Side-chain replacements in a nanobody modelled against a DUF86 protein

The target was a DUF86 domain-containing protein from Coriobacteriia, possibly a single domain of it.

Target sequence: MRRERQVPENARAFIIQKVIRNAELINRRIEENYITKDSYARSTDYQGLLTMPMLRICELVSEYTIVFEGIDPEYPWRDVAKMRSKIAHPYGGFDFDFVWEAIQVDLPGLVAVCKRAIC

Starting nanobody: QVQLVESGGGSVQAGGSLRLSCAASGSTSKIYAMGWFRQAPGKEREGVAALTKYAGRAYYADSVKGRFTVSLDNAKNTVYLQMNSLKPEDTALYYCAAGRGLIGFILGPSDYDYWGQGTQVTVSA

In silico complex, binder last:
Amino acid sequence: MRRERQVPENARAFIIQKVIRNAELINRRIEENYITKDSYARSTDYQGLLTMPMLRICELVSEYTIVFEGIDPEYPWRDVAKMRSKIAHPYGGFDFDFVWEAIQVDLPGLVAVCKRAIC
Amino acid sequence: QVQLVESGGGSVQAGGSLRLSCAASGSTSKIYAMGWFRQAPGKEREGVAALTKYAGRAYYADSVKGRFTVSLDNAKNTVYLQMNSLKPEDTALYYCAAGRGLIGFILGPSDYDYWGQGTQVTVSA
Repeated sequence: MRRERQVPENARAFIIQKVIRNAELINRRIEENYITKDSYARSTDYQGLLTMPMLRICELVSEYTIVFEGIDPEYPWRDVAKMRSKIAHPYGGFDFDFVWEAIQVDLPGLVAVCKRAIC
Repeated sequence: QVQLVESGGGSVQAGGSLRLSCAASGSTSKIYAMGWFRQAPGKEREGVAALTKYAGRAYYADSVKGRFTVSLDNAKNTVYLQMNSLKPEDTALYYCAAGRGLIGFILGPSDYDYWGQGTQVTVSA
């Protein structure tokens, strides 16, 4: 289990905002590049564009799990943290299909929960 | 403990429609996702459609996209499956499932914590 960090209130908001900004980056990149499931599946550039901010979100939640559990203890924050190892296999490689599905299905809910804490 | 009760199954001719319902009761506050699986005789249970109680897109198996619509009434803890343009291949026992984990994590039956008893859907040619 990761050791939890003490986080002052102004740093708490900043950490939550980092998750939101990475999610907005994903959405902007999809919109600006007209990325579809098919173009994403065929393009290592698009896969990289979306996977890197997704991994950052997973790492932030993993590093600051107490902060995120404080927003909504019923939300599955520990699954968000575990998503990193599902995305990046232990011996290299990435599960890009998983990343696409997580962005479409789970990311909007994550953002909504995080935005509730800021607004 | 969560109990799931399905309804709405039945027999229909190809091209027809059915609407399945699944009501969740018990300790439902920890449910993140609800969805539908199906199992035809001699085949493995497969995911059909699912969604979360938070904002987001629903998941659909490729074989049902455009024909099936899943929806969730959070206030009633009830998930629905509207099945249109039914085909004989859709004949199966349909199970409601509920999970505490993310849908995009793994979309297989092992990631869902609670299951209904199933409702039969039969589509004749």

The site was largely helical, with adjoining loops, and mixed acidic side chains with nonpolar ones. Residues are numbered sequentially along each chain, without an antibody numbering scheme. All structures and effects on binding were computed predictions, and none was measured.

In the starting model, the nanobody's Tyr32 (CDR1) met the target's Tyr75, Pro76 and Asp106. Its CDR2 lay against target residues Tyr75, Val105, Pro108, Gly109 and Val113, and its CDR3 against Pro76, Asp79, Val80, Phe98 and Asp106. A script chose the replacements, all in the nanobody, and each round was built on and compared with the best design so far.

Round 1. Lysine 30 was changed to arginine, leucine 102 to tyrosine and phenylalanine 105 to methionine. Lys30, in CDR1, had grazed the target's Glu74. In CDR3, Leu102 had nestled among target residues Pro76, Asp79, Val80 and Asp106, and Phe105 had rested against Phe98. The variant came out far behind in the prediction. It could not be placed reliably on the target, and no single replacement could be blamed.

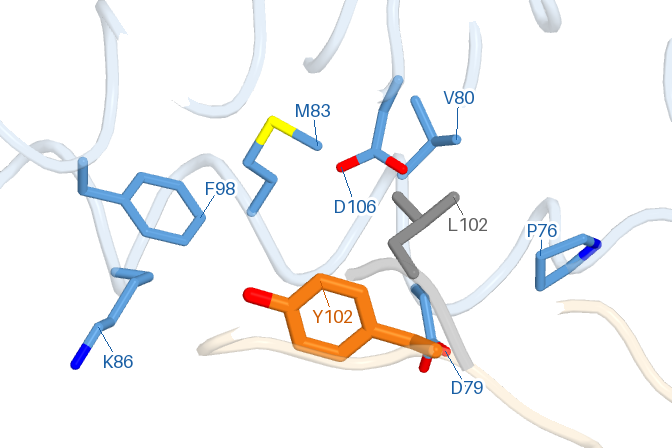
Leucine 102 to tyrosine, overlaid on the earlier pose near Pro76, Asp79, Val80 and Asp106, with the old side chain gray, the new one orange and target residues blue. Each close-up shows one of several predicted models, with close polar atoms joined by dashes; the text counts only contacts that most of the models share.

Round 2. Tyrosine 54 to arginine altered the CDR2 residue lying against the target's Tyr75, Gly109 and Val113. This was expected to hurt binding greatly. Arg54 made no lasting contact, probably because a flexible, charged chain was a poor substitute for a flat ring on this mostly nonpolar patch.

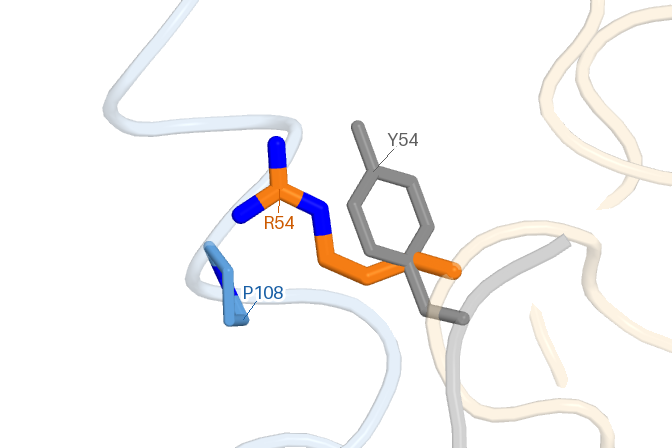
Tyrosine 54 to arginine, with the target's Pro108.

Round 3. Isoleucine 106, a CDR3 residue with no consistent target contact, was changed to leucine. The design ranked lower. Leu106 also stayed clear of the target, while the nanobody's Leu102 gained contact with target Met83, and its Phe105 with Lys86. These contacts did not explain the decline, although moving the side chain's branch point may have altered the loop's shape.

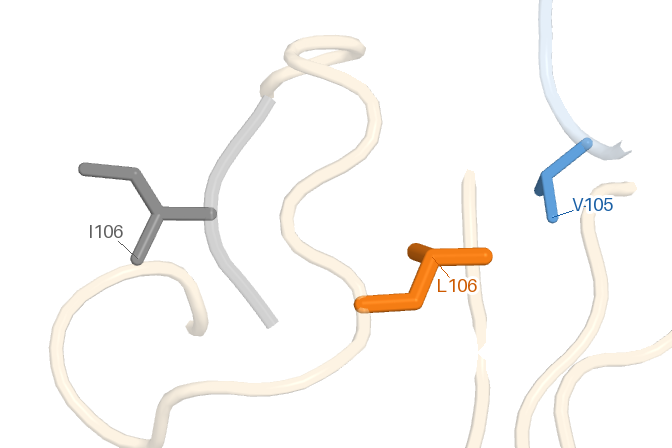
Isoleucine 106 to leucine, with the target's Val105.

Round 4. Tyrosine 54 to serine was paired with phenylalanine 105 to leucine. The old rings had covered the target's Tyr75, Gly109 and Val113, and its Phe98, respectively. The prediction put the pair far behind, with no dependable binding arrangement. Shrinking both side chains plausibly removed too much contact surface, but their shares could not be separated.

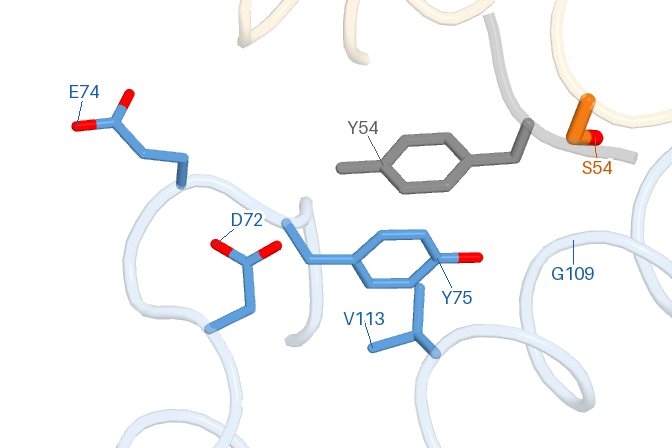
Tyrosine 54 to serine, with the target's Tyr75, Gly109 and Val113.

Round 5. Arginine 100 to proline changed a CDR3 residue that had only brushed the target's Pro76. The variant ranked much lower. Pro100 lightly touched Pro76 and Asp79, and the nanobody's Ala55 lost contact with target Pro108. Since arginine had contributed little directly, proline's constrained backbone and missing amide hydrogen may have distorted the loop.

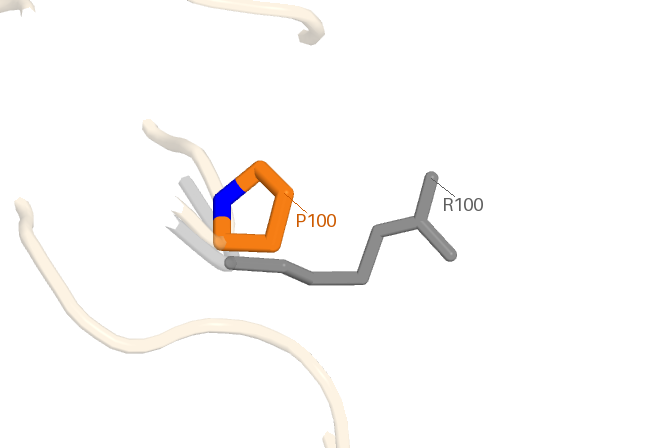
Arginine 100 to proline, with no target residue close enough to be drawn.

Round 6. Tyrosine 32 was changed to leucine. Its ring had leaned on the target's Tyr75 and Pro76, and it had hydrogen-bonded to Asp106. A large loss of binding was predicted. Leu32 kept only the Pro76 contact, so the missing ring, the missing hydrogen bond or both could have been responsible.

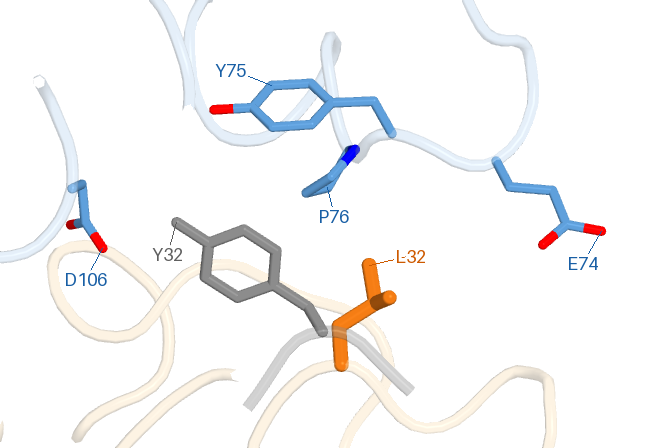
Tyrosine 32 to leucine, with the target's Tyr75, Pro76 and Asp106.

Round 7. Leucine 102 to tyrosine was tried alone. The leucine had sat among the target's Pro76, Asp79, Val80 and Asp106, with a backbone hydrogen bond to Asp79. The design fell far behind in the prediction and had no trustworthy placement. A longer side chain ending in a polar hydroxyl may have been hard to accommodate there. This replacement alone could have accounted for the result of round 1.

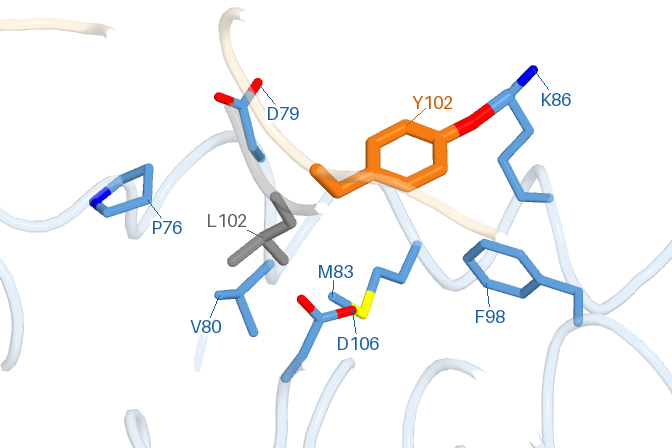
Leucine 102 to tyrosine, with the target's Pro76, Asp79, Val80 and Asp106.

Round 8. The replacements were tyrosine 32 to methionine, phenylalanine 105 to valine and isoleucine 106 to tryptophan. Tyr32 had engaged the target's Tyr75, Pro76 and Asp106, Phe105 had touched Phe98, and Ile106 had lacked a regular partner. Together they were expected to hurt severely, and the modelled complex was uncertain. Methionine could not reproduce the tyrosine's hydrogen bond, but the other changes may also have contributed.

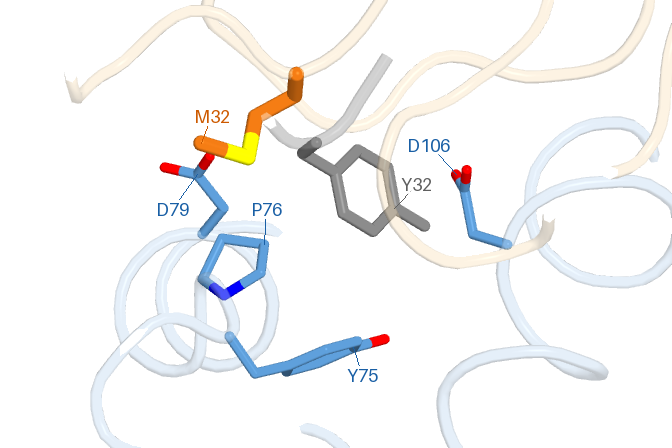
Tyrosine 32 to methionine, with the target's Tyr75, Pro76 and Asp106.

Round 9. Tyrosine 32 to phenylalanine removed just the hydroxyl from the residue contacting the target's Tyr75, Pro76 and Asp106. The design ranked far lower. Phe32 still lay against Tyr75 and Pro76, but the hydrogen bond to Asp106 was gone. Together with round 6, this suggested that donating a hydrogen bond to that carboxylate was central to the tyrosine's role.

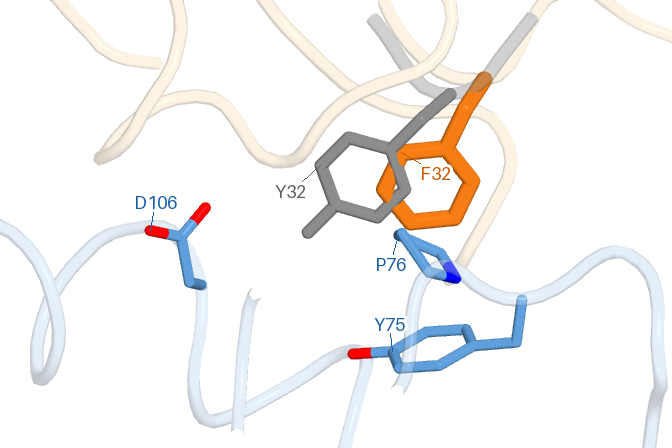
Tyrosine 32 to phenylalanine, with the target's Tyr75, Pro76 and Asp106.

Round 10. Phenylalanine 105, which had rested against the target's Phe98, was changed to leucine on its own. This came out behind in the prediction. Leu105 met Glu101 instead of Phe98, suggesting that a smaller aliphatic group could not replace the contact between aromatic rings. The decline was milder than in round 4, implicating the serine at position 54 in that larger loss.

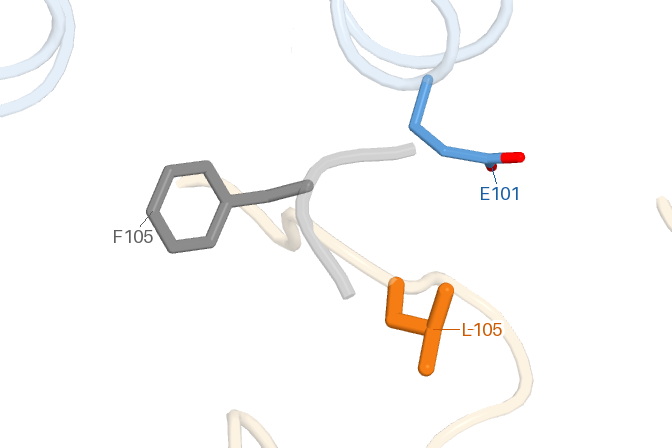
Phenylalanine 105 to leucine, with the target's Glu101.

Round 11. Isoleucine 103 to tyrosine altered a CDR3 residue whose backbone had hydrogen-bonded to the target's Asp106. The ranking was essentially unchanged, and the replacement was not kept. Tyr103 lost that bond and lay against target Lys82 and Lys86. Elsewhere, the nanobody's Leu102 reached Met83 and its Ile106 backbone bonded to Glu101, while its Ala55 left Pro108. Gains and losses may have cancelled.

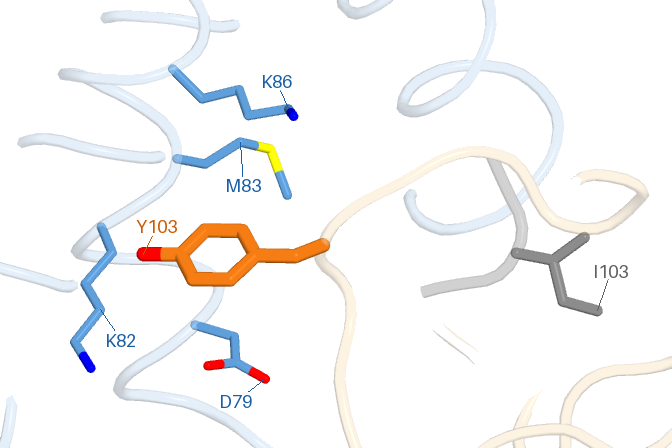
Isoleucine 103 to tyrosine, with the target's Asp79, Lys82, Met83 and Lys86.

Round 12. Tyrosine 32 to glutamine, glycine 101 to aspartate and leucine 102 to valine were combined. Tyr32 had contacted the target's Tyr75, Pro76 and Asp106. Gly101 had skimmed Pro76 and Asp79, and Leu102 had sat against those residues, Val80 and Asp106. The prediction placed the variant far behind and gave no credible docking. Losing the tyrosine, shortening the leucine and adding negative charge near Asp79 were all possible causes.

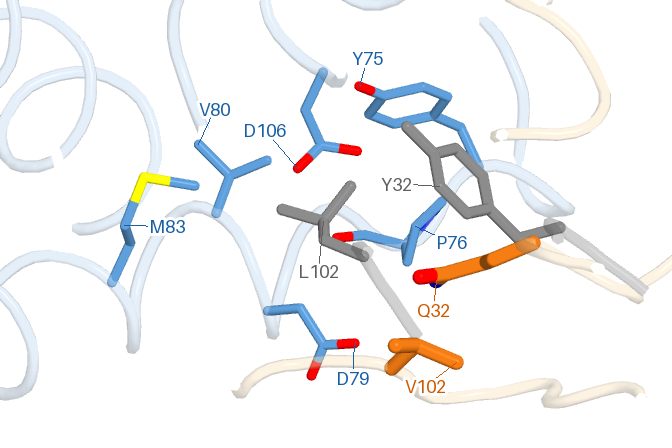
Leucine 102 to valine and tyrosine 32 to glutamine, overlaid on the earlier pose near the target's Tyr75, Pro76, Asp79 and Asp106.

Round 13. Tyrosine 54 was changed to phenylalanine, leucine 102 to isoleucine and isoleucine 103 to valine. Tyr54 had covered the target's Tyr75, Gly109 and Val113, Leu102 had occupied the patch around Val80, and the Ile103 backbone had bonded to Asp106. The combination ranked much lower, without a reliable pose. Each change was chemically conservative, so the fit may have depended on fine details such as a hydroxyl or a branch point, although none was isolated.

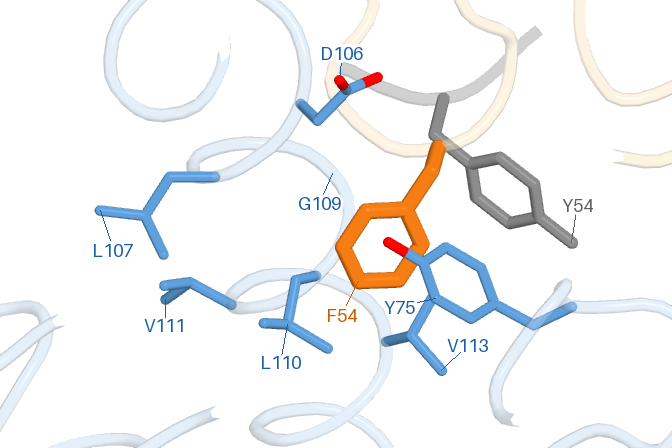
Tyrosine 54 to phenylalanine, overlaid on the earlier pose near the target's Tyr75, Gly109 and Val113.

Round 14. Threonine 52 to valine, in CDR2, accompanied arginine 100 to threonine. The old residues had made only glancing contact with the target's Val105 and Pro76, respectively. The pair was expected to help binding and was carried forward. Both contacts stayed slight, but the nanobody's Tyr54 now reached target Asp72. The benefit may have come indirectly, through the seating of the loops, and could not be assigned to either replacement.

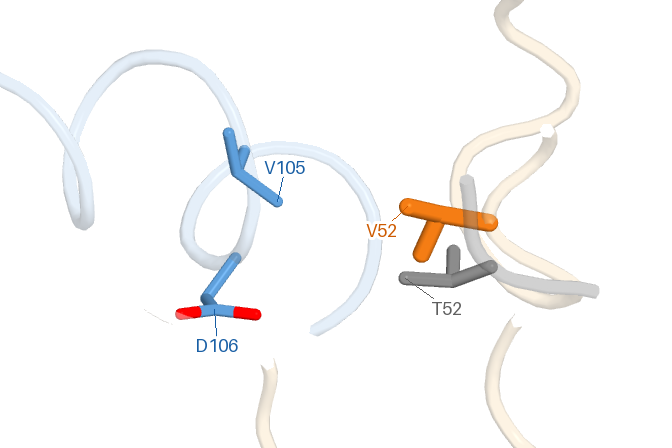
Threonine 52 to valine, with the target's Val105 and Asp106.

Round 15. Glycine 104, in CDR3, was changed to alanine. It had lain loosely beside the target's Phe98, Glu101, Ala102 and Asp106. This came out ahead in the prediction and became the best design so far. Ala104 fitted against Phe98, Glu101 and Ala102, and its backbone hydrogen-bonded to Asp106. The added methyl group probably filled a small gap and may also have steadied the loop.

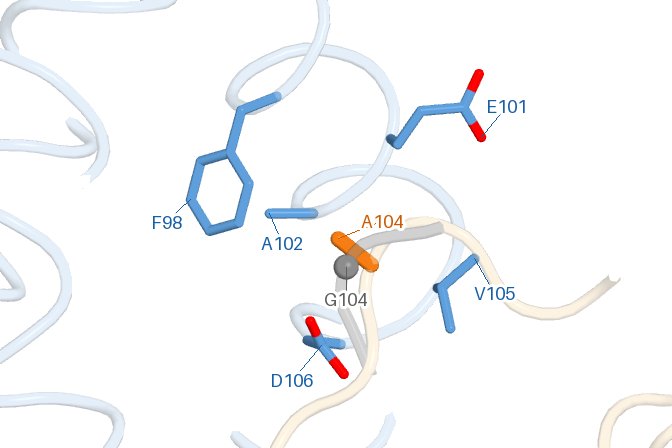
Glycine 104 to alanine, with the target's Phe98, Glu101, Ala102 and Asp106.

Round 16. Lysine 30 was changed to glycine, leucine 102 to phenylalanine and phenylalanine 105 to glutamine. Lys30 had grazed the target's Glu74, Leu102 had lain among Pro76, Asp79, Val80 and Asp106, and Phe105 had by then been touching both Phe98 and Glu101. The variant ranked lower. Phe102 kept the leucine's contacts and added Tyr75 and Met83, but Gly30 had no stable partner and Gln105 only brushed Glu101. The nanobody's Ile106 gained a backbone bond to Glu101, whereas its Tyr32 left Tyr75, Ile103 lost its bond to Asp106 and Ala104 left Glu101. These losses apparently outweighed the gains, with no single replacement identifiable as the cause.

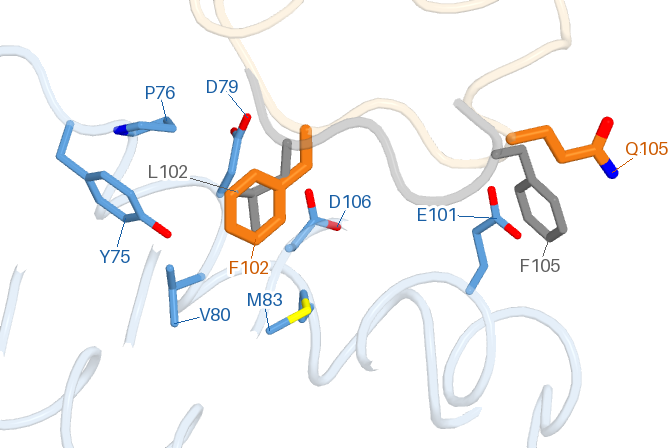
Leucine 102 to phenylalanine and phenylalanine 105 to glutamine, with the target's Tyr75, Val80, Met83 and Glu101.

Round 17. Phenylalanine 105 to histidine changed the ring lying against the target's Phe98 and Glu101. The replacement was expected to hurt. His105 scarcely reached Glu101, and the nanobody's Ala104 lost its contacts with Glu101 and Ala102 and its bond to Asp106. The smaller, more polar ring seemed unable to hold this stretch of CDR3 against the helix.

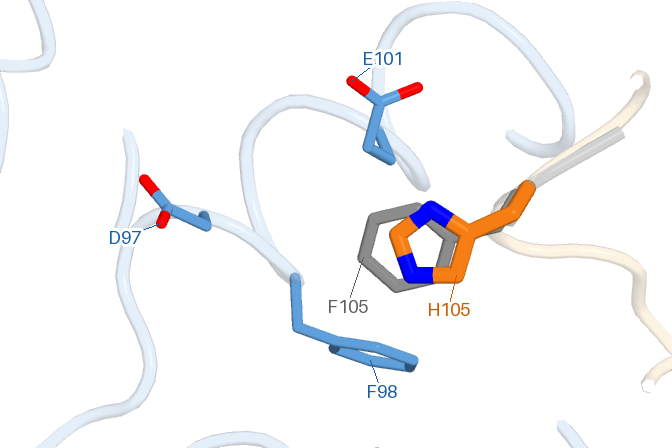
Phenylalanine 105 to histidine, with the target's Asp97, Phe98 and Glu101.

Round 18. The replacements were alanine 55 to serine, isoleucine 103 to valine and phenylalanine 105 to tyrosine. Ala55, in CDR2, had touched the target's Pro108, the Ile103 backbone had bonded to Asp106, and Phe105 had contacted Phe98 and Glu101. The design ranked higher and was kept. Ser55 and Val103 preserved their predecessors' interactions. Tyr105 retained the ring contacts, extended them to Asp97, and hydrogen-bonded to Asp97 and the Phe98 backbone. Its hydroxyl offered a plausible explanation, but the three replacements were not separated.

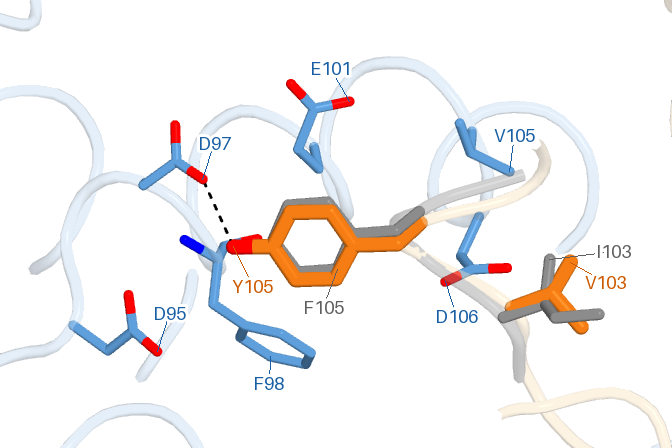
Phenylalanine 105 to tyrosine and isoleucine 103 to valine, with the target's Asp97, Phe98, Glu101 and Asp106.

The best design overall combined the replacements of rounds 14, 15 and 18, carrying Val52, Ser55, Thr100, Val103, Ala104 and Tyr105. It ranked far higher than the start, and its interface was predicted with confidence.

Final nanobody: QVQLVESGGGSVQAGGSLRLSCAASGSTSKIYAMGWFRQAPGKEREGVAALVKYSGRAYYADSVKGRFTVSLDNAKNTVYLQMNSLKPEDTALYYCAAGTGLVAYILGPSDYDYWGQGTQVTVSA

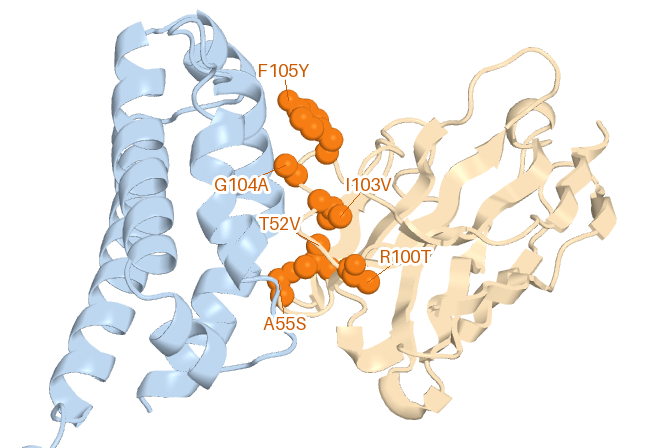
The final complex, with the target pale blue, the nanobody pale orange and side chains that differ from the start as orange spheres.

The predictions favored a binder that surrounded the target's Asp106 with hydrogen-bond donors, namely the Tyr32 hydroxyl and the backbone at positions 103 and 104. They favored tyrosine at nanobody position 54, which in the final model covered target Tyr75, Gly109 and Val113 and hydrogen-bonded to Asp72 and the Tyr75 backbone. In CDR3 they favored leucine at 102 for the patch around target Pro76 and Val80, alanine at 104 for the gap beside Ala102, and a large aromatic ring at 105 against Phe98, with tyrosine also reaching Asp97. The nanobody's Ser55 and Arg57 against Pro108, Tyr59 against Gln104 and Val105, and Ile106 against Val105 completed the interface, while position 103 tolerated different side chains. The changes to avoid, according to the predictions, were removing the hydroxyl at nanobody position 32, placing arginine at 54, proline at 100, tyrosine at 102 or leucine at 106, and shrinking the side chain at 105.